# Reshaping a nanobody against ZapA

A lone lysine supplied the only positively charged side chain in this binding site on ZapA, a cell division protein from Thiofilum. Around it lay short strands rich in isoleucine and proline, flanked by polar loops.

Target sequence: MDNSINPVKVRILDKEFIIACPDGQQVALIDAAKRVDGEMRRLRDGGKIMGIDRIAIVVALNLAHELRNLQQSTVLSTDEHALHEQLQHLQDKLDWLLSQYNKNLPNTSS

Starting nanobody, numbered sequentially along its chain: EVQLVESGGGLVQAGDSLRLSCTASGRTLSTEIVAWFRQAPGKEREFVSVIREKSGFTDYADSVRGRFSISADSAKNTVYLQMNSLKPEDTAVYYCAVLKSDFLFGVIYPGGDYHWGQGTQVTVSS

The predicted pose of the binder on its target:
């Protein structure tokens, strides 16, 4: 598992690439290569983009955009650090509410 | 720190054979991705062959497939490139390279991040 990197051959736009792949990630790599190949073929077959380098840039931009949208739609995890941040946010809201409440009360202890 | 030393280059005639060696210190080659690249005068460095002995993986550029054979001797921490049926087009400086492992996925190509040897000259006269 750890310390292993394996070369894996993938095919994208009828060209073969040898990819250094961490052990246990071969299926993920093959699936990613199929996705990239499919996106690149769609753009090439659409006829407006010339050159494999430009097609690759457009695919990368589209994938980066998809990743950004997925990250923005992800609900915070239930792990402890995410819960701690939510609690801090609630504490800030409570402090604000308390400051508004105290503005309307005369201080009897002064 | 890894150090790579190539040897076995020389001047030969078309049709001859040579065996290049790449011996490492500071790293065990049998668990690494080890590649041979070459650079002819006035041309860009190009991929020749790759091995990872532990996984049994080997591959070759189409221009050398069937003529070149890559192998390893883990006891000597050495990778070999057997070059048969040499052609004048094979004239180049041949470099041994070990892939650095700092990336999630790395493409094996001349622009990758490697520890490089100093190279060995192979000249094939017509």

All structures and outcomes here were computed, and none was measured in an experiment.

At the start, the nanobody's Asp59 formed a salt bridge with that lysine, ZapA's Lys9. The CDR2 loop covered the target's Ile5 to Pro7, while CDR3 paired backbone to backbone with its Ile18 and Ala20. Each candidate made replacements in the best design so far, and only improvements were carried forward.

## 1. Ser55 to His

Predicted binding deteriorated after Ser55 to His in CDR2. The serine had only grazed ZapA's Asn6 and Pro7. A ring may have been too bulky in these surroundings, but the candidate could not be placed confidently on the target.

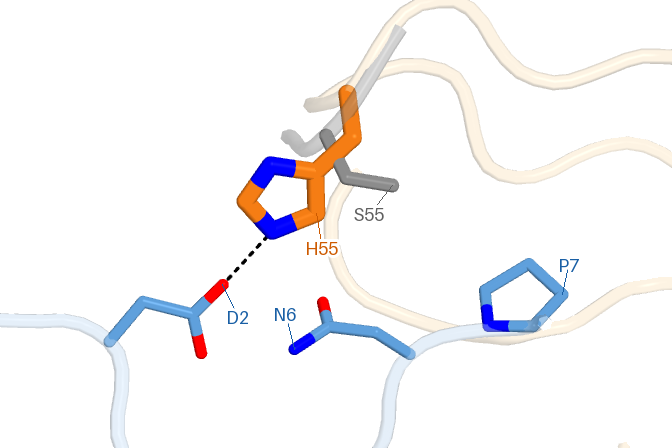
Ser55 to His, with the old side chain gray, the new one orange and ZapA's Asp2, Asn6 and Pro7 blue. Each close-up shows one of several predicted models, with close polar atoms joined by dashes; a bond that most other predictions lack is treated as absent in the text.

## 2. Ile33 to Val, Phe57 to Met, Phe105 to Gly

The thing to know about this trio is that it weakened the modelled interaction. Ile33 in CDR1 and Phe57 in CDR2 had both touched ZapA's Pro7, while Phe105 in CDR3 lay against its Ile19, Cys21, Pro22 and Leu29. No reliable pose emerged, plausibly because all three loops gave up hydrophobic surface.

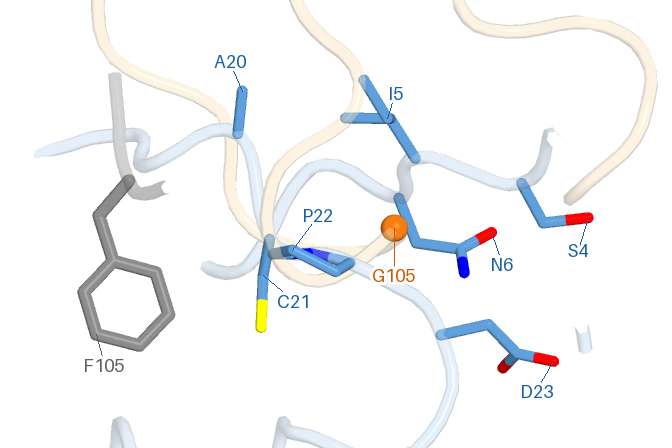
Phe105 to Gly, laid onto the earlier pose, near ZapA's Ala20, Cys21 and Pro22.

## 3. Phe57 to Leu, Asp59 to Ile, Leu99 to Lys

These replacements made the predicted binding inferior to that of the best design so far. Isoleucine could not reproduce Asp59's salt bridge to ZapA's Lys9, position 57 lost its ring, and lysine put a charge in CDR3 near the target's Ala20. The pose was uncertain, and any of these could have hurt.

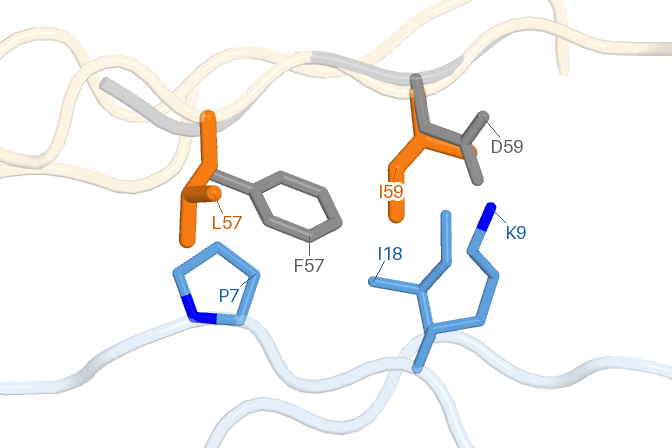
Asp59 to Ile and Phe57 to Leu, laid onto the earlier pose, with ZapA's Pro7, Lys9 and Ile18.

## 4. Arg52 to Lys

The Arg52 to Lys candidate brought no predicted gain or loss, so arginine stayed. Both long, positive side chains reached from CDR2 to hydrogen-bond with ZapA's Asn6 and Ile5 backbone and to touch Pro7, which probably explained the tie. Lysine also bonded to the target's Ser4.

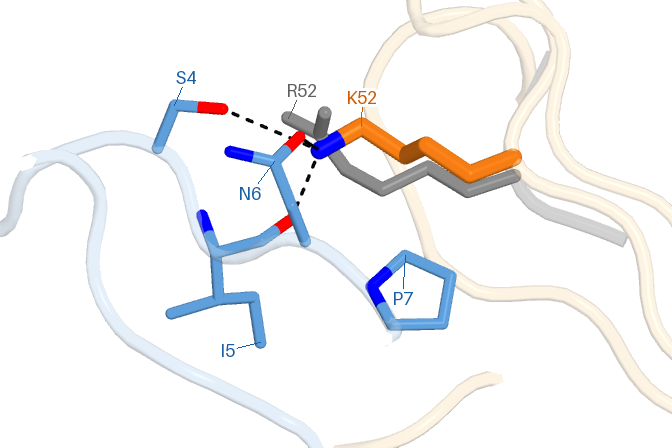
Arg52 to Lys beside ZapA's Ser4, Ile5, Asn6 and Pro7.

## 5. Phe105 to Arg

Computed binding worsened after Phe105 to Arg, and no dependable pose remained. The ring had rested on ZapA's Ile19, Cys21, Pro22 and Leu29, a nonpolar patch that presumably offered a charged side chain little in return for shedding its water.

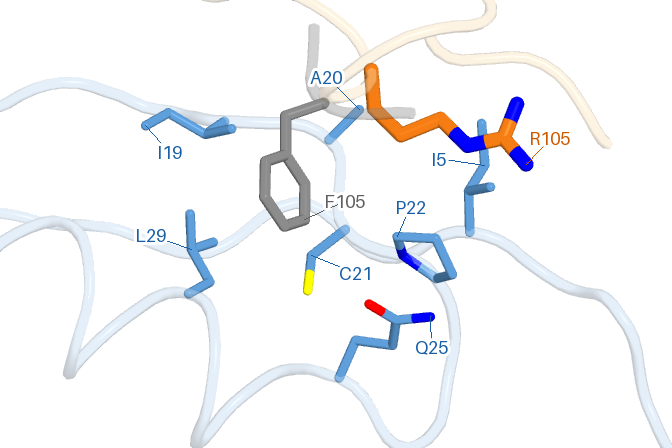
Phe105 to Arg among ZapA's Ile19, Cys21, Pro22 and Leu29.

## 6. Arg52 to Leu, Asp113 to Tyr

Together, these replacements weakened the predicted interaction and left the pose unresolved. Unlike lysine, leucine had no polar tip to bond with ZapA's Ile5 backbone and Asn6. That seemed the likelier cause, since Asp113 in CDR3 had made no lasting contact, but neither replacement was tried alone.

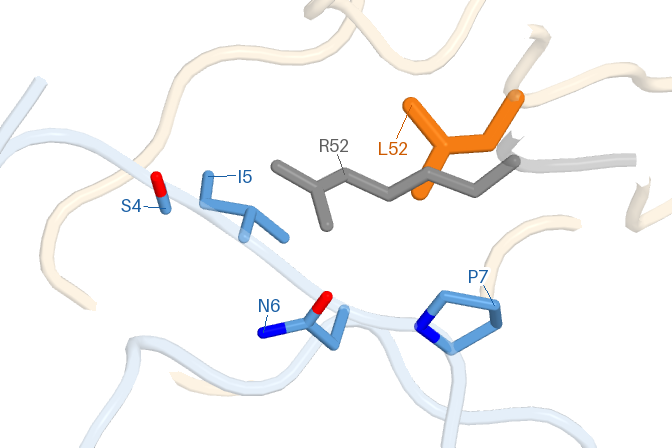
Arg52 to Leu beside ZapA's Ser4 through Pro7.

## 7. Gly106 to Ala

In terms of predicted binding, Gly106 to Ala made the nanobody superior, and it was carried forward. This CDR3 position kept its backbone hydrogen bond with ZapA's Ala20, so the contacts did not explain the gain. Alanine, being less flexible than glycine, may have steadied the loop.

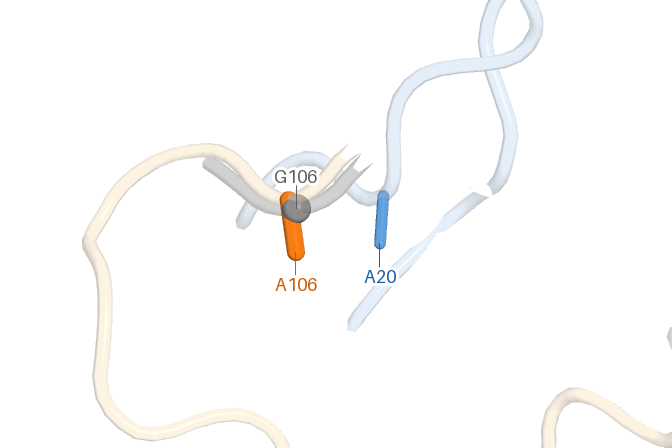
Gly106 to Ala opposite ZapA's Ala20.

## 8. Arg52 to Gly, Lys54 to Arg, Ser55 to His

This CDR2 candidate was a keeper, predicted to bind better, and all three replacements joined Ala106. Gly52 gave up arginine's hydrogen bonds. Where Lys54 had lacked a steady partner, however, Arg54 bonded to ZapA's Ser4 and formed a salt bridge with its Asp23. His55 also bonded to Asp23 and leaned on the target's Asn6, while Thr31 in CDR1 gained a backbone bond with ZapA's Ile5.

Histidine had hurt when introduced alone, so context mattered. Removing the long side chain at 52 perhaps let its neighbours approach the target.

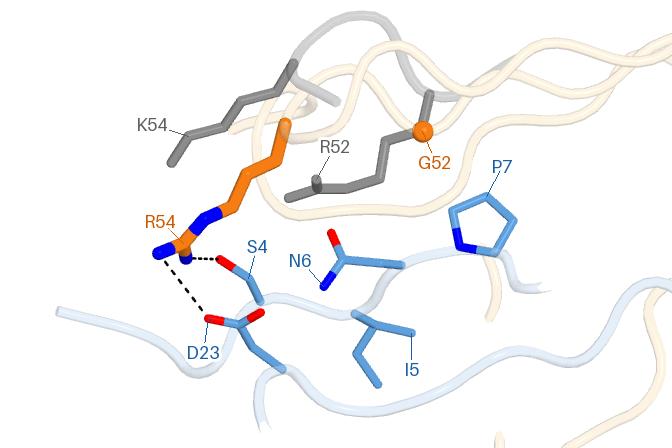
Arg52 to Gly and Lys54 to Arg, with ZapA's Ser4 through Pro7 and Asp23.

## 9. Phe57 to Pro, Phe105 to Asn, Ala106 to Trp

Predicted binding deteriorated sharply after these replacements, with no trustworthy pose. One lost ring had covered ZapA's Pro7, Lys9 and Ile18, the other its patch around Ile19. Proline may also have distorted CDR2, and tryptophan may have crowded the backbone pairing with the target's Ala20.

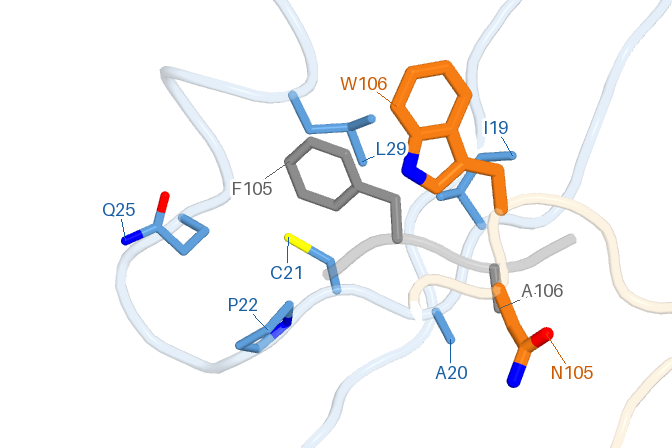
Ala106 to Trp and Phe105 to Asn, laid onto the earlier pose, near ZapA's Ile19 through Pro22.

## 10. His55 to Ser, Ala106 to Val

This pair left the modelled interaction about as strong as before and was not kept. Serine still touched ZapA's Asn6 but lost the bond to its Asp23. Valine preserved the backbone bond with the target's Ala20, and the nanobody's Phe105 picked up ZapA's Gln25. Either both replacements were mild or their effects cancelled.

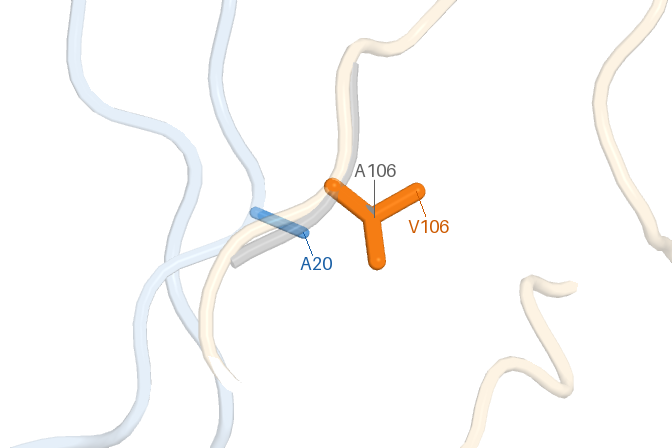
Ala106 to Val opposite ZapA's Ala20.

## 11. Thr31 to Phe, Ile108 to Phe

The two phenylalanines made predicted binding far inferior to that of the best design so far. Both original residues had paired backbone to backbone with ZapA, Thr31 with Ile5 and CDR3's Ile108 with Ile18. Large rings might have obstructed such close approaches, though no pose was clear enough to show it.

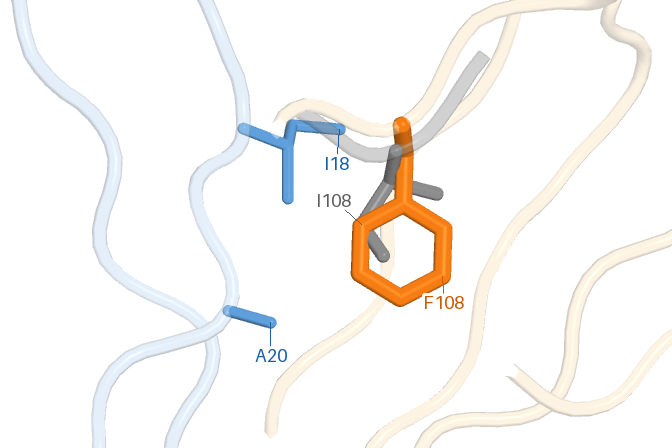
Ile108 to Phe near ZapA's Ile18 and Ala20.

## 12. Thr31 to Lys, Gly52 to Val

This candidate was one to drop, with far worse predicted binding. Lys31 lost threonine's hold on ZapA's Ser4 and Ile5. Val52 did rest against the target's Pro7, but the nanobody's Ile33 let go of ZapA's Asn6 and Pro7, and Arg54 lost its salt bridge. One new contact apparently could not offset the wider loosening.

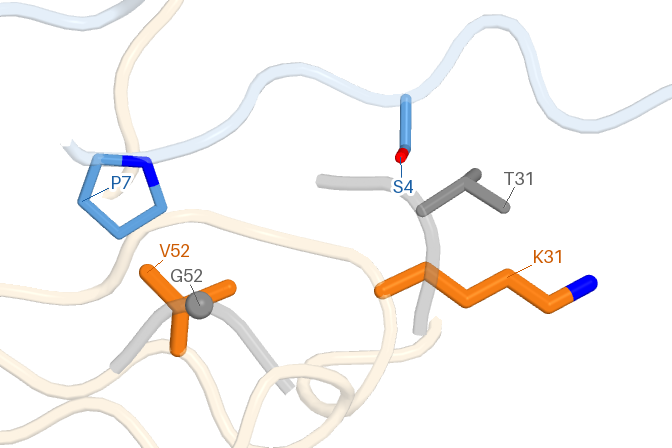
Thr31 to Lys and Gly52 to Val, with ZapA's Ser4 and Pro7.

## 13. Thr31 to Ser, Asp59 to Leu, Ile108 to Thr

Computed binding fell steeply after this trio, and the nanobody's placement became uncertain. Leucine removed the charge that had paired with ZapA's Lys9, threonine offered its Ile18 less hydrophobic surface, and serine lacked a methyl group beside its Ser4. Their separate costs remained unknown.

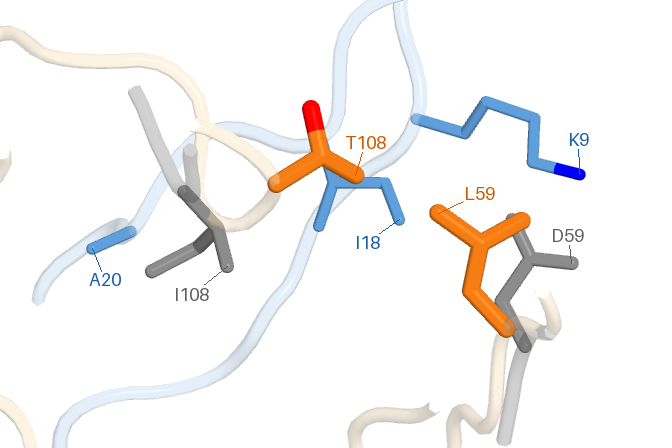
Asp59 to Leu and Ile108 to Thr, laid onto the earlier pose, with ZapA's Lys9, Ile18 and Ala20.

## 14. Phe105 to Val, Val107 to Asp

The thing to know about this CDR3 pair is that it greatly weakened the predicted interaction. Both original side chains had pressed against ZapA's Ile19. Shrinking one and charging the other probably suited that greasy surface poorly, and no convincing pose was found.

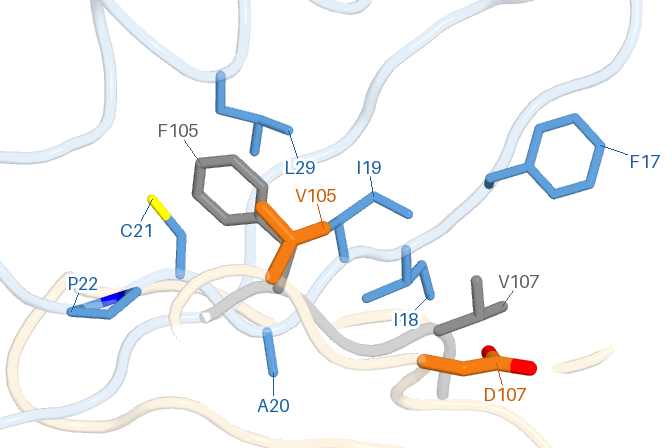
Phe105 to Val and Val107 to Asp, laid onto the earlier pose, along ZapA's Phe17 through Pro22.

## 15. Glu53 to Val, Leu104 to Phe

In predicted binding, this pair was superior to the best design so far, and both replacements were carried forward. In CDR3, Leu104 had touched ZapA's Pro22, and the larger phenylalanine reached its Gln25 too. Position 53 in CDR2 made no steady contact before or after, yet its neighbours rearranged: Arg54 and His55 left the target's Asp23, and His55 bonded to its Asp2. The nanobody's Phe47 and Val50 also gained contact with ZapA's Ile18 and Pro7, respectively.

The benefit could have come from the broader ring, a resettled CDR2, or both.

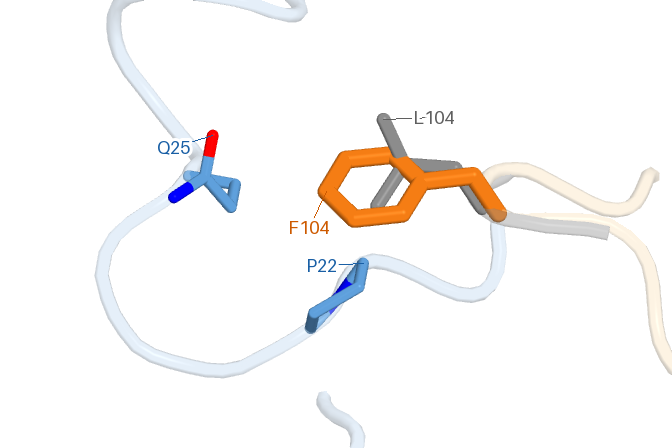
Leu104 to Phe beside ZapA's Pro22 and Gln25.

## 16. Thr31 to Leu, Leu99 to Phe, Ile108 to Val

This candidate was dropped, being predicted to bind worse. Phe99 gained packing against ZapA's Ile5 and Ala20, and Val108 kept the backbone bond to its Ile18. But Leu31 lost threonine's contacts with the target's Asn3, Ser4 and Ile5, and the nanobody's Phe47 and Val50 lost their packing. Those losses seemed to outweigh the additions.

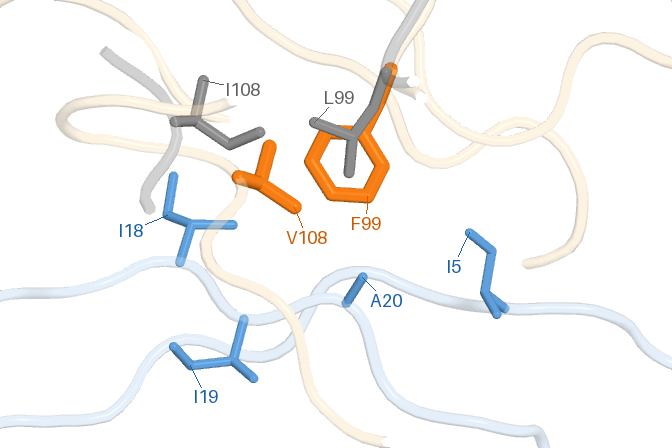
Ile108 to Val and Leu99 to Phe, with the old binder laid onto the new pose, near ZapA's Ile5 and Ile18 through Ala20.

## 17. Ile51 to Met, His55 to Tyr, Val107 to Phe

Modelled binding declined after these replacements. Position 51 in CDR2 still only brushed ZapA's Pro7. Tyr55 kept a hydrogen bond to the target's Asp2 and touched Asp23 but lost the bond to Ser4, while Phe107 reached ZapA's Phe17 as well as Ile19. Apart from that lost bond, the contacts offered little explanation.

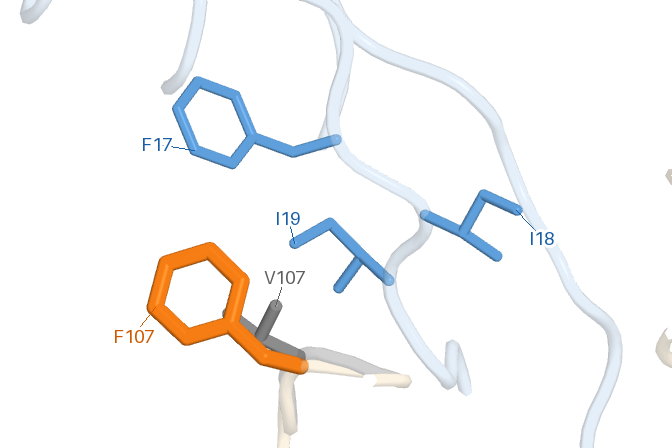
Val107 to Phe against ZapA's Phe17, Ile18 and Ile19.

## 18. Gly52 to Gln, Arg54 to Lys

These two replacements severely weakened the predicted interaction. Gln52 bonded to ZapA's Ile5 backbone, as arginine once had, while the nanobody's Thr31 lost its own bond to that residue. Lys54 retained the salt bridge that Arg54 had by then formed with the target's Asp2, but not its packing on Asp2 and Ser4. As in candidate 12, filling position 52 may have displaced CDR1.

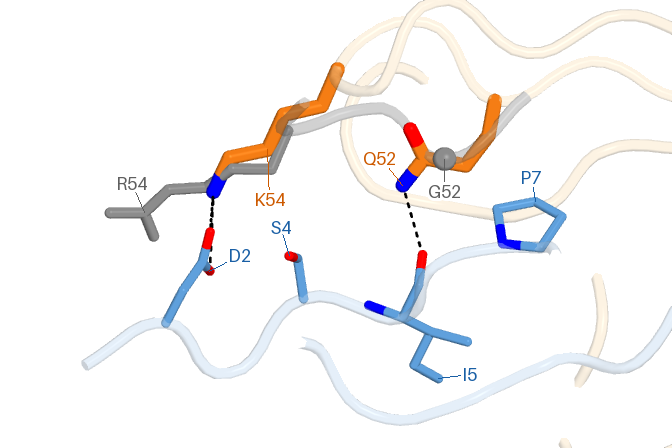
Arg54 to Lys and Gly52 to Gln, with ZapA's Asp2, Ser4, Ile5 and Pro7.

## 19. Arg54 to Phe, Phe104 to Trp, Phe105 to Ile

This trio made predicted binding inferior to that of the best design so far. Phe54 stayed against ZapA's Asp2 and Ser4 but could not form a salt bridge. Trp104 spread onto the target's Ala28 and Leu29 and bonded to its Gln25, whereas Ile105 lost hold of its Cys21 and Pro22. Tryptophan's wider reach apparently did not compensate.

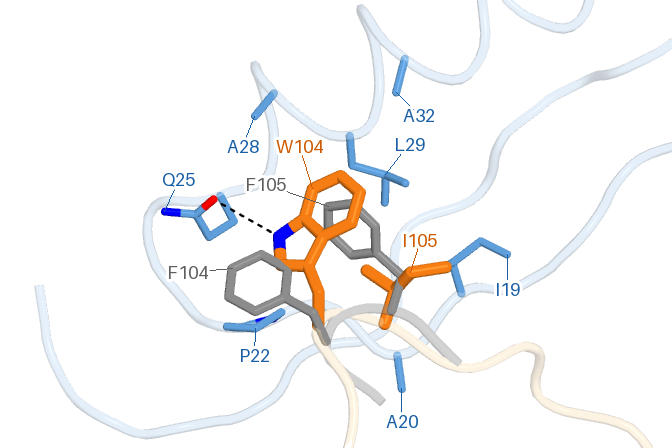
Phe105 to Ile and Phe104 to Trp among ZapA's Ile19, Pro22, Gln25, Ala28 and Leu29.

## What ZapA wanted from a binder

Candidate 15 was the best overall, predicted to bind far better than the start and with a confidently modelled interface. It carried Arg52 to Gly, Glu53 to Val, Lys54 to Arg, Ser55 to His, Leu104 to Phe and Gly106 to Ala.

Final sequence: EVQLVESGGGLVQAGDSLRLSCTASGRTLSTEIVAWFRQAPGKEREFVSVIGVRHGFTDYADSVRGRFSISADSAKNTVYLQMNSLKPEDTAVYYCAVLKSDFFFAVIYPGGDYHWGQGTQVTVSS

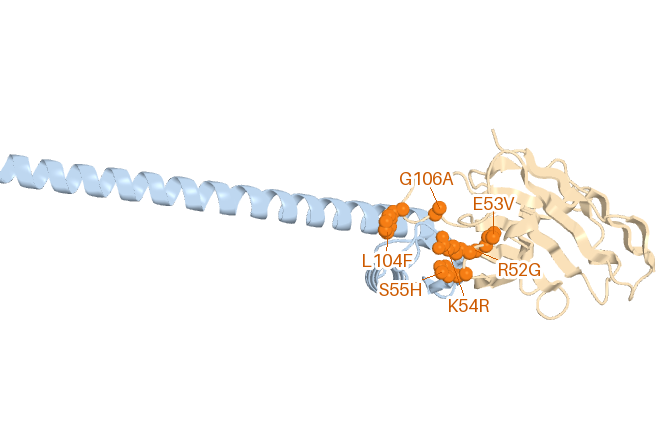
The final complex, with ZapA pale blue, the nanobody pale orange and the side chains that differ from the start as orange spheres.

The predictions favored a hydrophobic CDR3 running along ZapA's strand, with Ala106 and Ile108 pairing with the target's Ala20 and Ile18 backbones and Val107 covering its Ile19. Aromatic rings at nanobody positions 104 and 105 suited the surface around ZapA's Pro22.

Along ZapA's N-terminal stretch, they favored polar partners: Thr31 at the target's Ile5 backbone, Arg54 and His55 at its Asp2 and Ser4, and an acidic Asp59 opposite its Lys9. Nonpolar Ile33, Val50 and Phe57 surrounded ZapA's Pro7. Nanobody position 52 depended on context, taking a long hydrogen-bond donor in the original loop and glycine in the reworked one.

The clearest thing to avoid was trading Phe105 for a charged arginine. Candidates that shrank that ring, replaced Thr31 or Ile108, neutralized Asp59 or refilled Gly52 were also predicted to bind worse, though always with other replacements present. Extra packing did not pay off when established hydrogen bonds or salt bridges were lost along with it.